# Editing a nanobody against a Yersinia HPt domain-containing protein

Target sequence: MSDSSFNARFYASVRDYLGRIEEMITQGDLATAQKTGHKMLGLCQLFGTPEQVALCEELENARDLSHLQQTLSRFYAQIDNTEV

Starting nanobody: DVQLVESGGGLVNPGGSLRLSCAASGRTISDDAMGWFRQAPGKEREFVVAIYDDRPFYDAVSLEGRFTISRDNAKNTVYLQINSLRPEDTAVYYCASADLRPLRGGVIPANFDYWGQGTLVTVSS

This is the structural model for those sequences.
Amino acid sequence: MSDSSFNARFYASVRDYLGRIEEMITQGDLATAQKTGHKMLGLCQLFGTPEQVALCEELENARDLSHLQQTLSRFYAQIDNTEV
Amino acid sequence: DVQLVESGGGLVNPGGSLRLSCAASGRTISDDAMGWFRQAPGKEREFVVAIYDDRPFYDAVSLEGRFTISRDNAKNTVYLQINSLRPEDTAVYYCASADLRPLRGGVIPANFDYWGQGTLVTVSS
């Protein structure tokens, strides 16, 4: 067992989802971004932390693109502080 | 009534290969996280690999090189291809699924909802 390989793949997946949401914000596609947040919620419920689950719930339930962007920024910060 | 039925286990020589199958009935697994666990004699059940949203998550790098998880949604089936088998791979292999919509969990071993009865893989001496 090696937590480092598993963690790296997990965080790469989370960052990939976040990158997709960035693109959806650029395209003005709130609904698809919210659906992406729902997929992230599943991943984080399985392998993430409670804080990451809460952030996914915020993405899934984002009111508008501004809320999405603010949540996205907080998610990146959380990951940068956690993925060591 | 949800059932996961594993098959494909057996006795193999070191260096050999096996393909395990897990056929699901009673629910569609296309949106589930699907996982494989194993339990060697006298040991606790351990996580091997999961697949979610077509992304595999292996427990260790050494497993990633020898184990390949895949899913066929049309057959409602998940597979585990095991190559370069070693005696330490001897275990009962369990398939599991998780419906992640209602789940709350941390990084602990997964809150999998449904489990198969297992298939025995024995790697000789």
């Amino acid at each position: 067992m090696s937590d480092s390989s598993f963690n790296a793949r997990f965080y790469a997946s989370v960052r990939d989802y976040l990158g997709r949401i960035e693109e959806m914000i650029t395209q003005g596609d709130l609904a698809t971004a919210q659906k992406t947040g729902h997929k992230m919620l599943g991943l984080c419920q399985l392998f993430g932390t409670p804080e990451q689950v809460a952030l996914c719930e915020e993405l899934e339930n984002a009111r508008d693109l501004s809320h999405l962007q603010q949540t996205l920024s907080r998610f990146y910060a959380q990951i940068d502080n956690t993925e060591v | 009534d949800v059932q996961l039925v594993e098959s494909g286990g057996g006795l193999v020589n070191p260096g050999g290969s096996l393909r395990l199958s897990c056929a699901a009935s009673g629910r569609t697994i296309s949106d589930d996280a699907m996982g494989w666990f194993r339990q060697a004699p006298g040991k606790e059940r351990e996580f091997v690999v999961a697949i979610y949203d077509d992304r595999p998550f292996y427990d260790a790098v050494s497993l990633e090189g020898r184990f390949t998880i895949s899913r066929d949604n049309a057959k409602n089936t998940v597979y585990l291809q095991i190559n370069s088998l070693r005696p330490e791979d001897t275990a009962v292999y369990y398939c599991a699924s998780a419906d992640l919509r209602p789940l709350r969990g941390g990084v602990i071993p997964a809150n999998f909802d449904y489990w198969g009865q297992g298939t025995l893989v024995t790697v000789s001496s």

The starting design sits against a mostly helical surface. In the binder's CDR2 loop, Y52 and F57 pack around target L43, while D53 and R55 form salt bridges with target K39 and D16. From CDR3, L100 and F112 rest on target L46.

All structures and binding effects here are computed, not measured. Numbering is sequential along each chain. Edits are always to the binder, and each design is built on and compared with the baseline, the best design so far.

## 1. D99S/R104T

Problem: In CDR3, D99 has no steady target contact and R104 grazes target Q45. Is D99S/R104T predicted to be neutral for binding?

Solution: Yes, about neutral, so the baseline stays. T104 only brushes target Q45 and P50, and binder L100 loses its packing on target L46. Neither original charge appears essential.

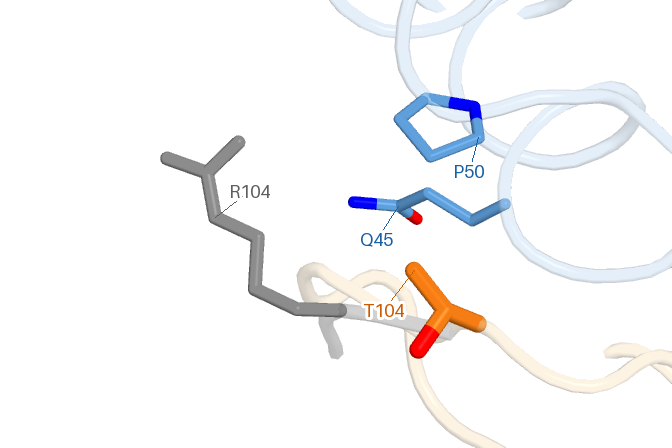
R104T near target Q45 and P50, with the old binder overlaid on the new pose (old side chain gray, new orange, target blue). The close-ups each come from a single predicted structure, whose polar contacts are dashed; only those that persist from model to model count as bonds in the text.

## 2. Y52D

Problem: Y52 hydrogen-bonds to the backbone of target K39 and packs on K39, G42 and L43. In what direction, if any, does Y52D move predicted binding?

Solution: Sharply downward, with no reliable pose, and the edit is dropped. Aspartate is probably too short and polar to replace the ring, even with a lysine nearby.

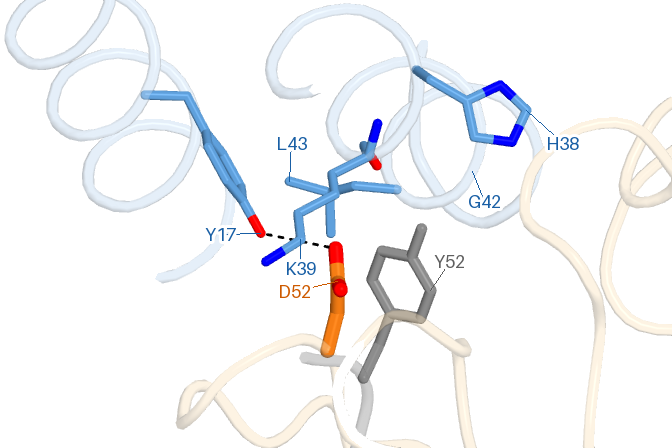
Y52D beside target K39, G42 and L43.

## 3. P56T/D59N/P109Q

Problem: In CDR2, P56 grazes target R9, while D59 packs on target M1 and pairs backbones with S2. P109 in CDR3 has no steady contact. Does P56T/D59N/P109Q retain less predicted affinity than the baseline?

Solution: No, it holds more and becomes the baseline. N59 hydrogen-bonds to target S2 and pairs backbones with D3. T56 and Q109 add no contacts, and binder L100 loses target L46. A neutral amide may suit this acidic terminus better, though the edits are not tested separately.

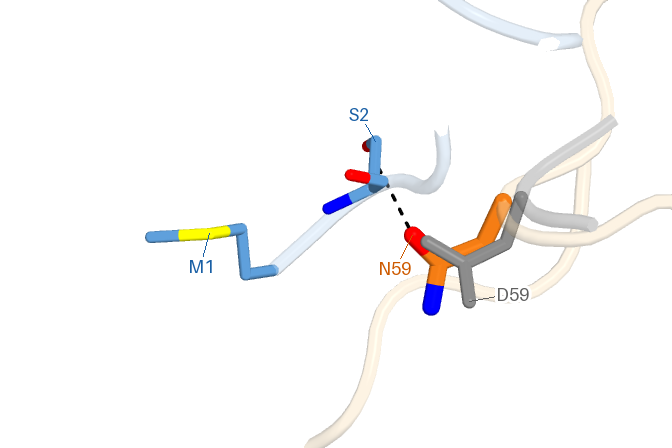
D59N beside target M1 and S2.

## 4. A98L/L100P

Problem: In CDR3, A98 lightly touches target L46 and L100 packs on target G42. What is the predicted net effect of A98L/L100P on binding?

Solution: A net loss, so the baseline stays. L98 packs on target L46 and binder V61 gains target S5, but P100 only skims target H38, G42 and Q45. Lost cover over G42 or a distorted loop could be responsible, and either edit may contribute.

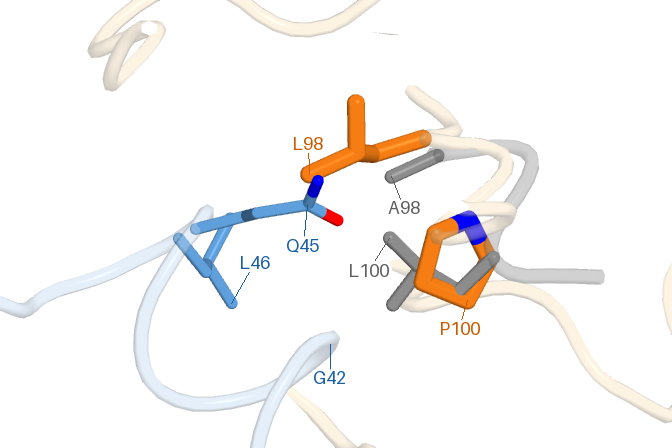
A98L/L100P near target G42, Q45 and L46.

## 5. Y58F/R104T

Problem: Y58 in CDR2 grazes target F6, and R104 now has no steady contact. Is Y58F/R104T expected to leave binding unchanged?

Solution: Yes, roughly, and the baseline stands. The backbones of binder F58 and R101 gain hydrogen bonds to target R9 and Q45 respectively, while T104 stays free. The tyrosine hydroxyl seems dispensable, and new bonds alone do not guarantee improvement.

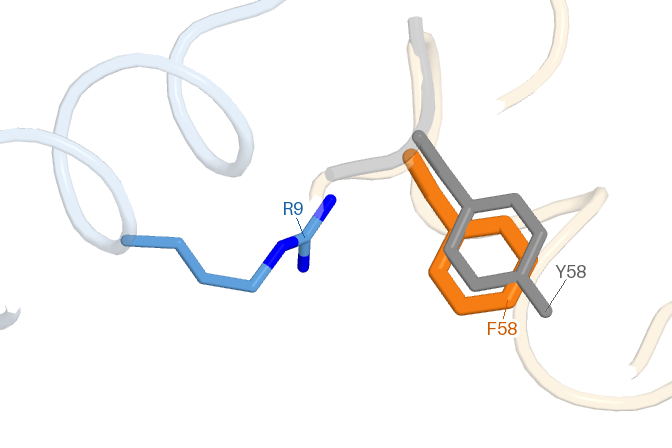
Y58F beside target R9.

## 6. L100Y/R104K/F112H

Problem: L100 packs on target G42, F112 packs on target L46, and R104 has no steady partner. Which way, if any, does L100Y/R104K/F112H shift modelled binding?

Solution: Far downward, leaving no dependable pose, so the edits are discarded. Tyrosine may crowd the helix, and the more polar histidine may cover L46 poorly, but their effects cannot be separated.

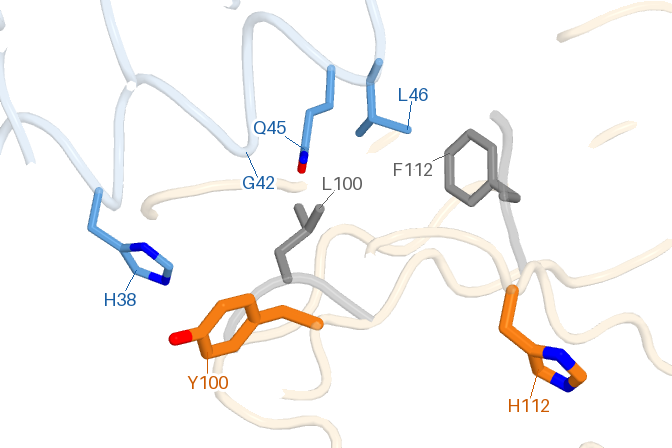
L100Y/F112H overlaid on the earlier pose, near target H38, G42, Q45 and L46.

## 7. A50V/L100F

Problem: A50 in CDR2 just reaches target F47, and L100 lies on target G42. Is A50V/L100F predicted to keep less affinity than the baseline?

Solution: Yes, far less, and no convincing pose emerges. The baseline stays. As in design 6, a ring at position 100 may be too bulky, though the larger valine could also be at fault.

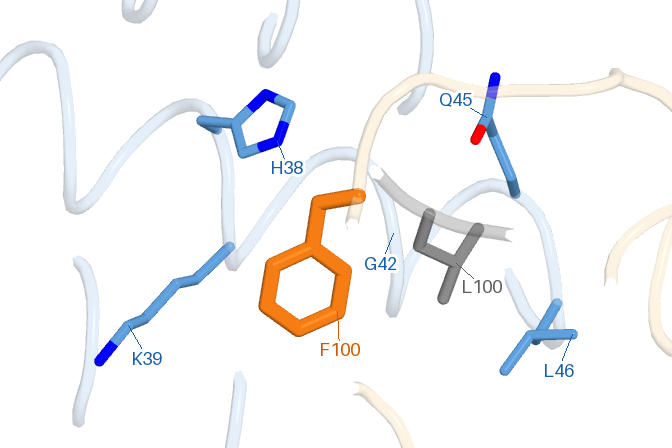
L100F near target K39, G42 and L46.

## 8. Y52R

Problem: Y52 lies over target G42 and L43 and bonds to the backbone of K39. What net effect on binding is computed for Y52R?

Solution: A large loss, with no trustworthy pose, so tyrosine stays. Arginine has length but probably lacks the right shape, and it brings positive charge near target K39.

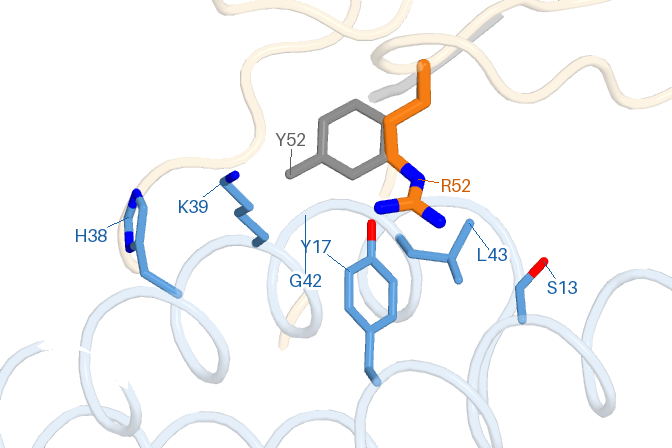
Y52R overlaid on the earlier pose, near target K39, G42 and L43.

## 9. Y52H/I108K

Problem: Y52 packs on target K39, G42 and L43, while I108 in CDR3 has no steady contact. Is Y52H/I108K a neutral change for predicted binding?

Solution: No, it is strongly detrimental and is dropped. The pose is again unresolved. I108K may contribute, but every replacement of Y52 fares badly, suggesting that the site needs both tyrosine's packing and its hydrogen bond.

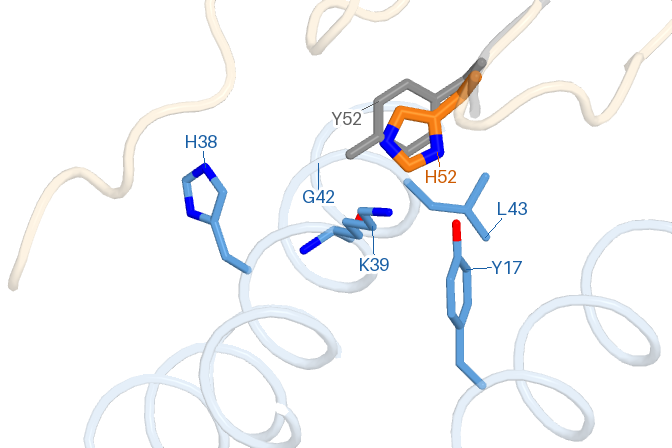
Y52H beside target K39, G42 and L43.

## 10. L100I/R104T

Problem: L100 rests on target G42, and R104 holds no steady contact. In what direction, if any, does L100I/R104T move expected binding?

Solution: It stays about level, so the baseline is kept. I100 still packs on target G42 and T104 remains free, while binder Y52 loses its packing on target K39. Glycine leaves the helix surface exposed, and an aliphatic side chain of leucine's size seems to cover it adequately.

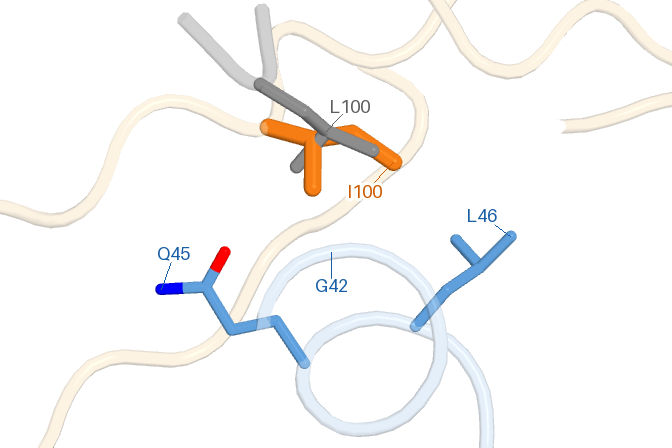
L100I near target G42, Q45 and L46.

## 11. D99S

Problem: D99 has no lasting contact with the target. Does D99S alone retain less predicted affinity than the baseline?

Solution: No, about the same, and it is not carried forward. S99 is also unengaged, although binder N111 now packs on target L46. This agrees with design 1: the charge seems to matter little.

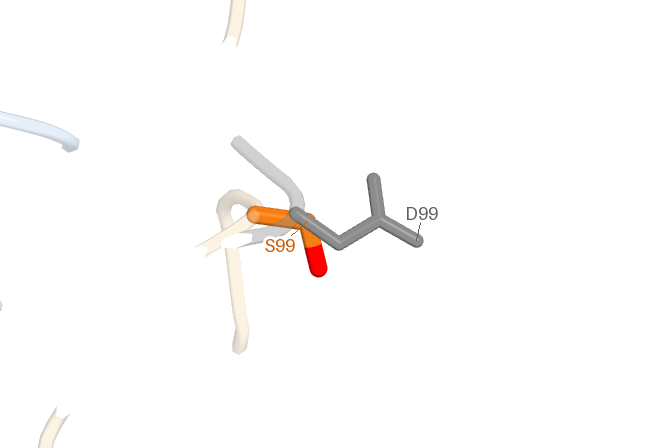
D99S, with no target residue close enough to draw.

## 12. P102G/R104T

Problem: Neither P102 nor R104 in CDR3 touches the target steadily. What is the modelled net effect of P102G/R104T on binding?

Solution: A net gain, making this the baseline. G102 brushes target Q45, T104 hydrogen-bonds to its backbone, and binder L100 and N111 pack on target L46. Earlier designs containing R104T stay level, so glycine may free the loop to position the threonine. P102G is not tested alone.

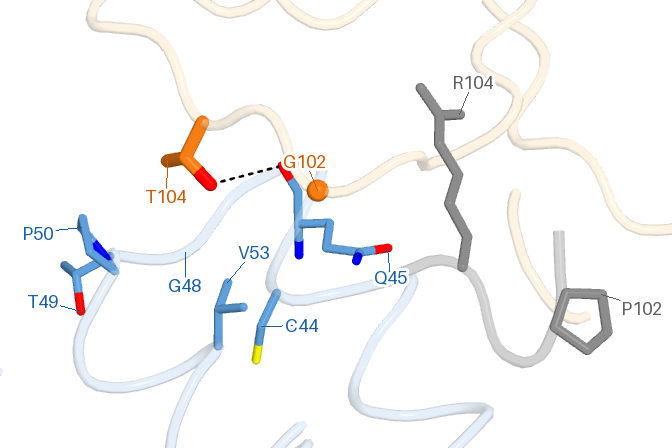
P102G/R104T near target C44, Q45 and P50, with the old binder overlaid on the new pose.

## 13. A98G

Problem: A98 makes only glancing contact with target L46. Is A98G predicted to be neutral?

Solution: No, it is highly detrimental, and alanine stays. G98 has no steady contact, but so small a change in contacts hardly explains the drop. Alanine may help hold the base of CDR3 in shape.

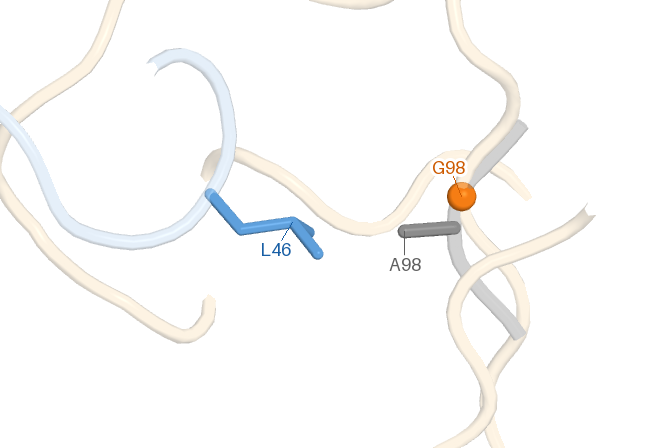
A98G near target L46.

## 14. F57W

Problem: F57 packs among target F6, R9, S13, L43 and F47. Which way, if any, does F57W move computed binding?

Solution: Steeply downward, with no credible pose, so the baseline holds. This largely hydrophobic pocket probably fits phenylalanine too closely to admit the larger indole.

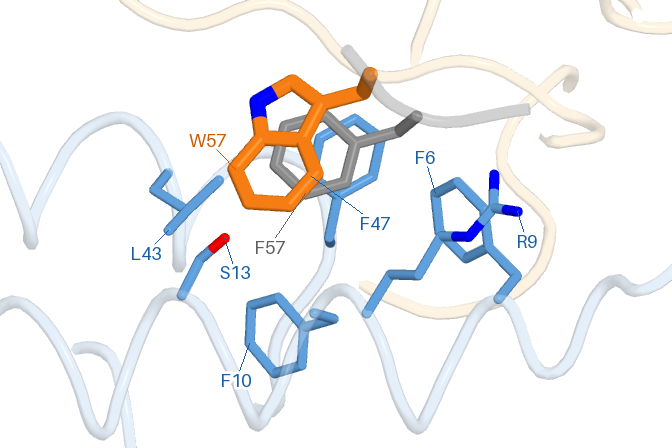
F57W among target F6, R9, F10, S13, L43 and F47.

## 15. G105S

Problem: G105 in CDR3 has no steady target contact. Does G105S keep less predicted affinity than the baseline?

Solution: No, it holds more and becomes the baseline. S105 has no steady contact either, so contacts do not explain the gain. Serine might restrain the loop in a useful shape.

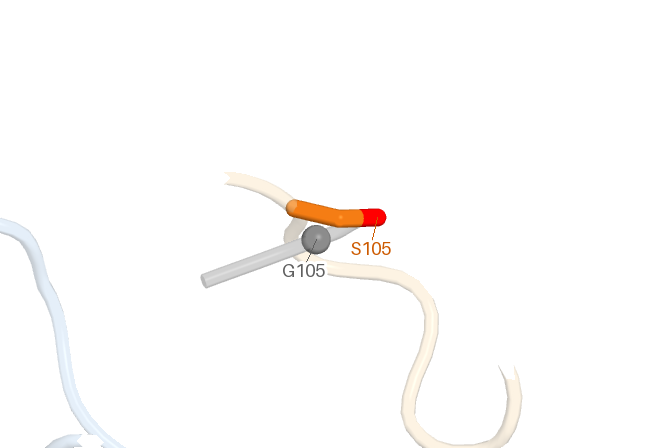
G105S, with no target residue near enough to show.

## 16. D53Y/F57N

Problem: D53 hydrogen-bonds to target Y17 and forms a salt bridge with K39. F57 sits among target F6, R9, F10, S13, L43 and F47. What net effect on binding is predicted for D53Y/F57N?

Solution: A large loss, and the edits are discarded. The binder adopts a different pose: Y53 packs on target F6 and R9 and hydrogen-bonds to R9, while N57 packs on target L46 and F47 and bonds to the L46 backbone. These contacts apparently cannot replace the salt bridge and the buried ring.

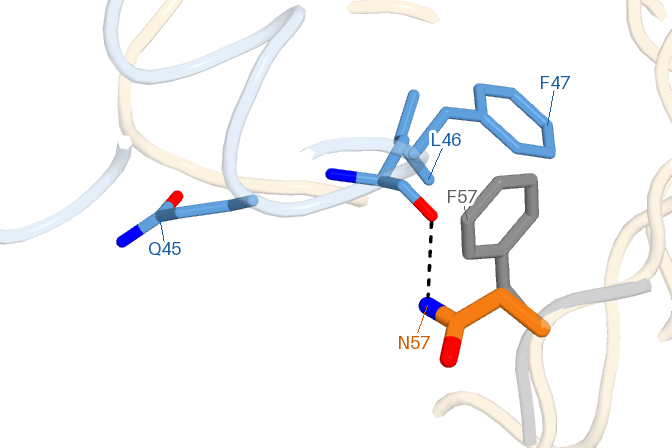
F57N near target Q45, L46 and F47, with the old binder overlaid on the new pose.

## What this target wants

The best overall is design 15, carrying P56T/D59N/P102G/R104T/G105S/P109Q. It is predicted to bind far better than the start, with a confidently modelled interface.

Final nanobody: DVQLVESGGGLVNPGGSLRLSCAASGRTISDDAMGWFRQAPGKEREFVVAIYDDRTFYNAVSLEGRFTISRDNAKNTVYLQINSLRPEDTAVYYCASADLRGLTSGVIQANFDYWGQGTLVTVSS

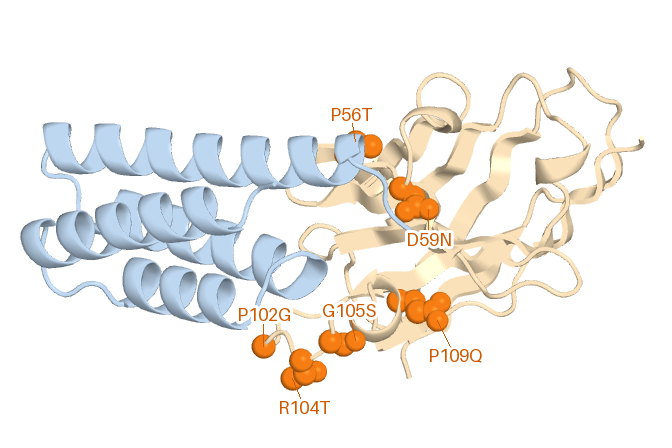
The final complex, with the target pale blue, the binder pale orange and the changed side chains as orange spheres.

The predictions favor keeping the binder's aromatic core: tyrosine at 52 against target G42, L43 and the K39 backbone, and phenylalanine at 57 in the pocket lined by target F6, F10, L43 and F47. Around it, binder D53, R55 and E64 pair with target K39, D16 and R9, and binder N59 bonds to the target's N-terminus, though none of these is tested alone.

In CDR3, they favor alanine at 98 and leucine or isoleucine at 100 over target G42, with binder N111 and F112 covering target L46. Gains come from the loop edits P102G/R104T and G105S, and from P56T/D59N/P109Q as a set.

They disfavor replacing binder Y52, resizing F57 or putting glycine at 98, and, less certainly because other edits accompany them, proline or an aromatic ring at 100.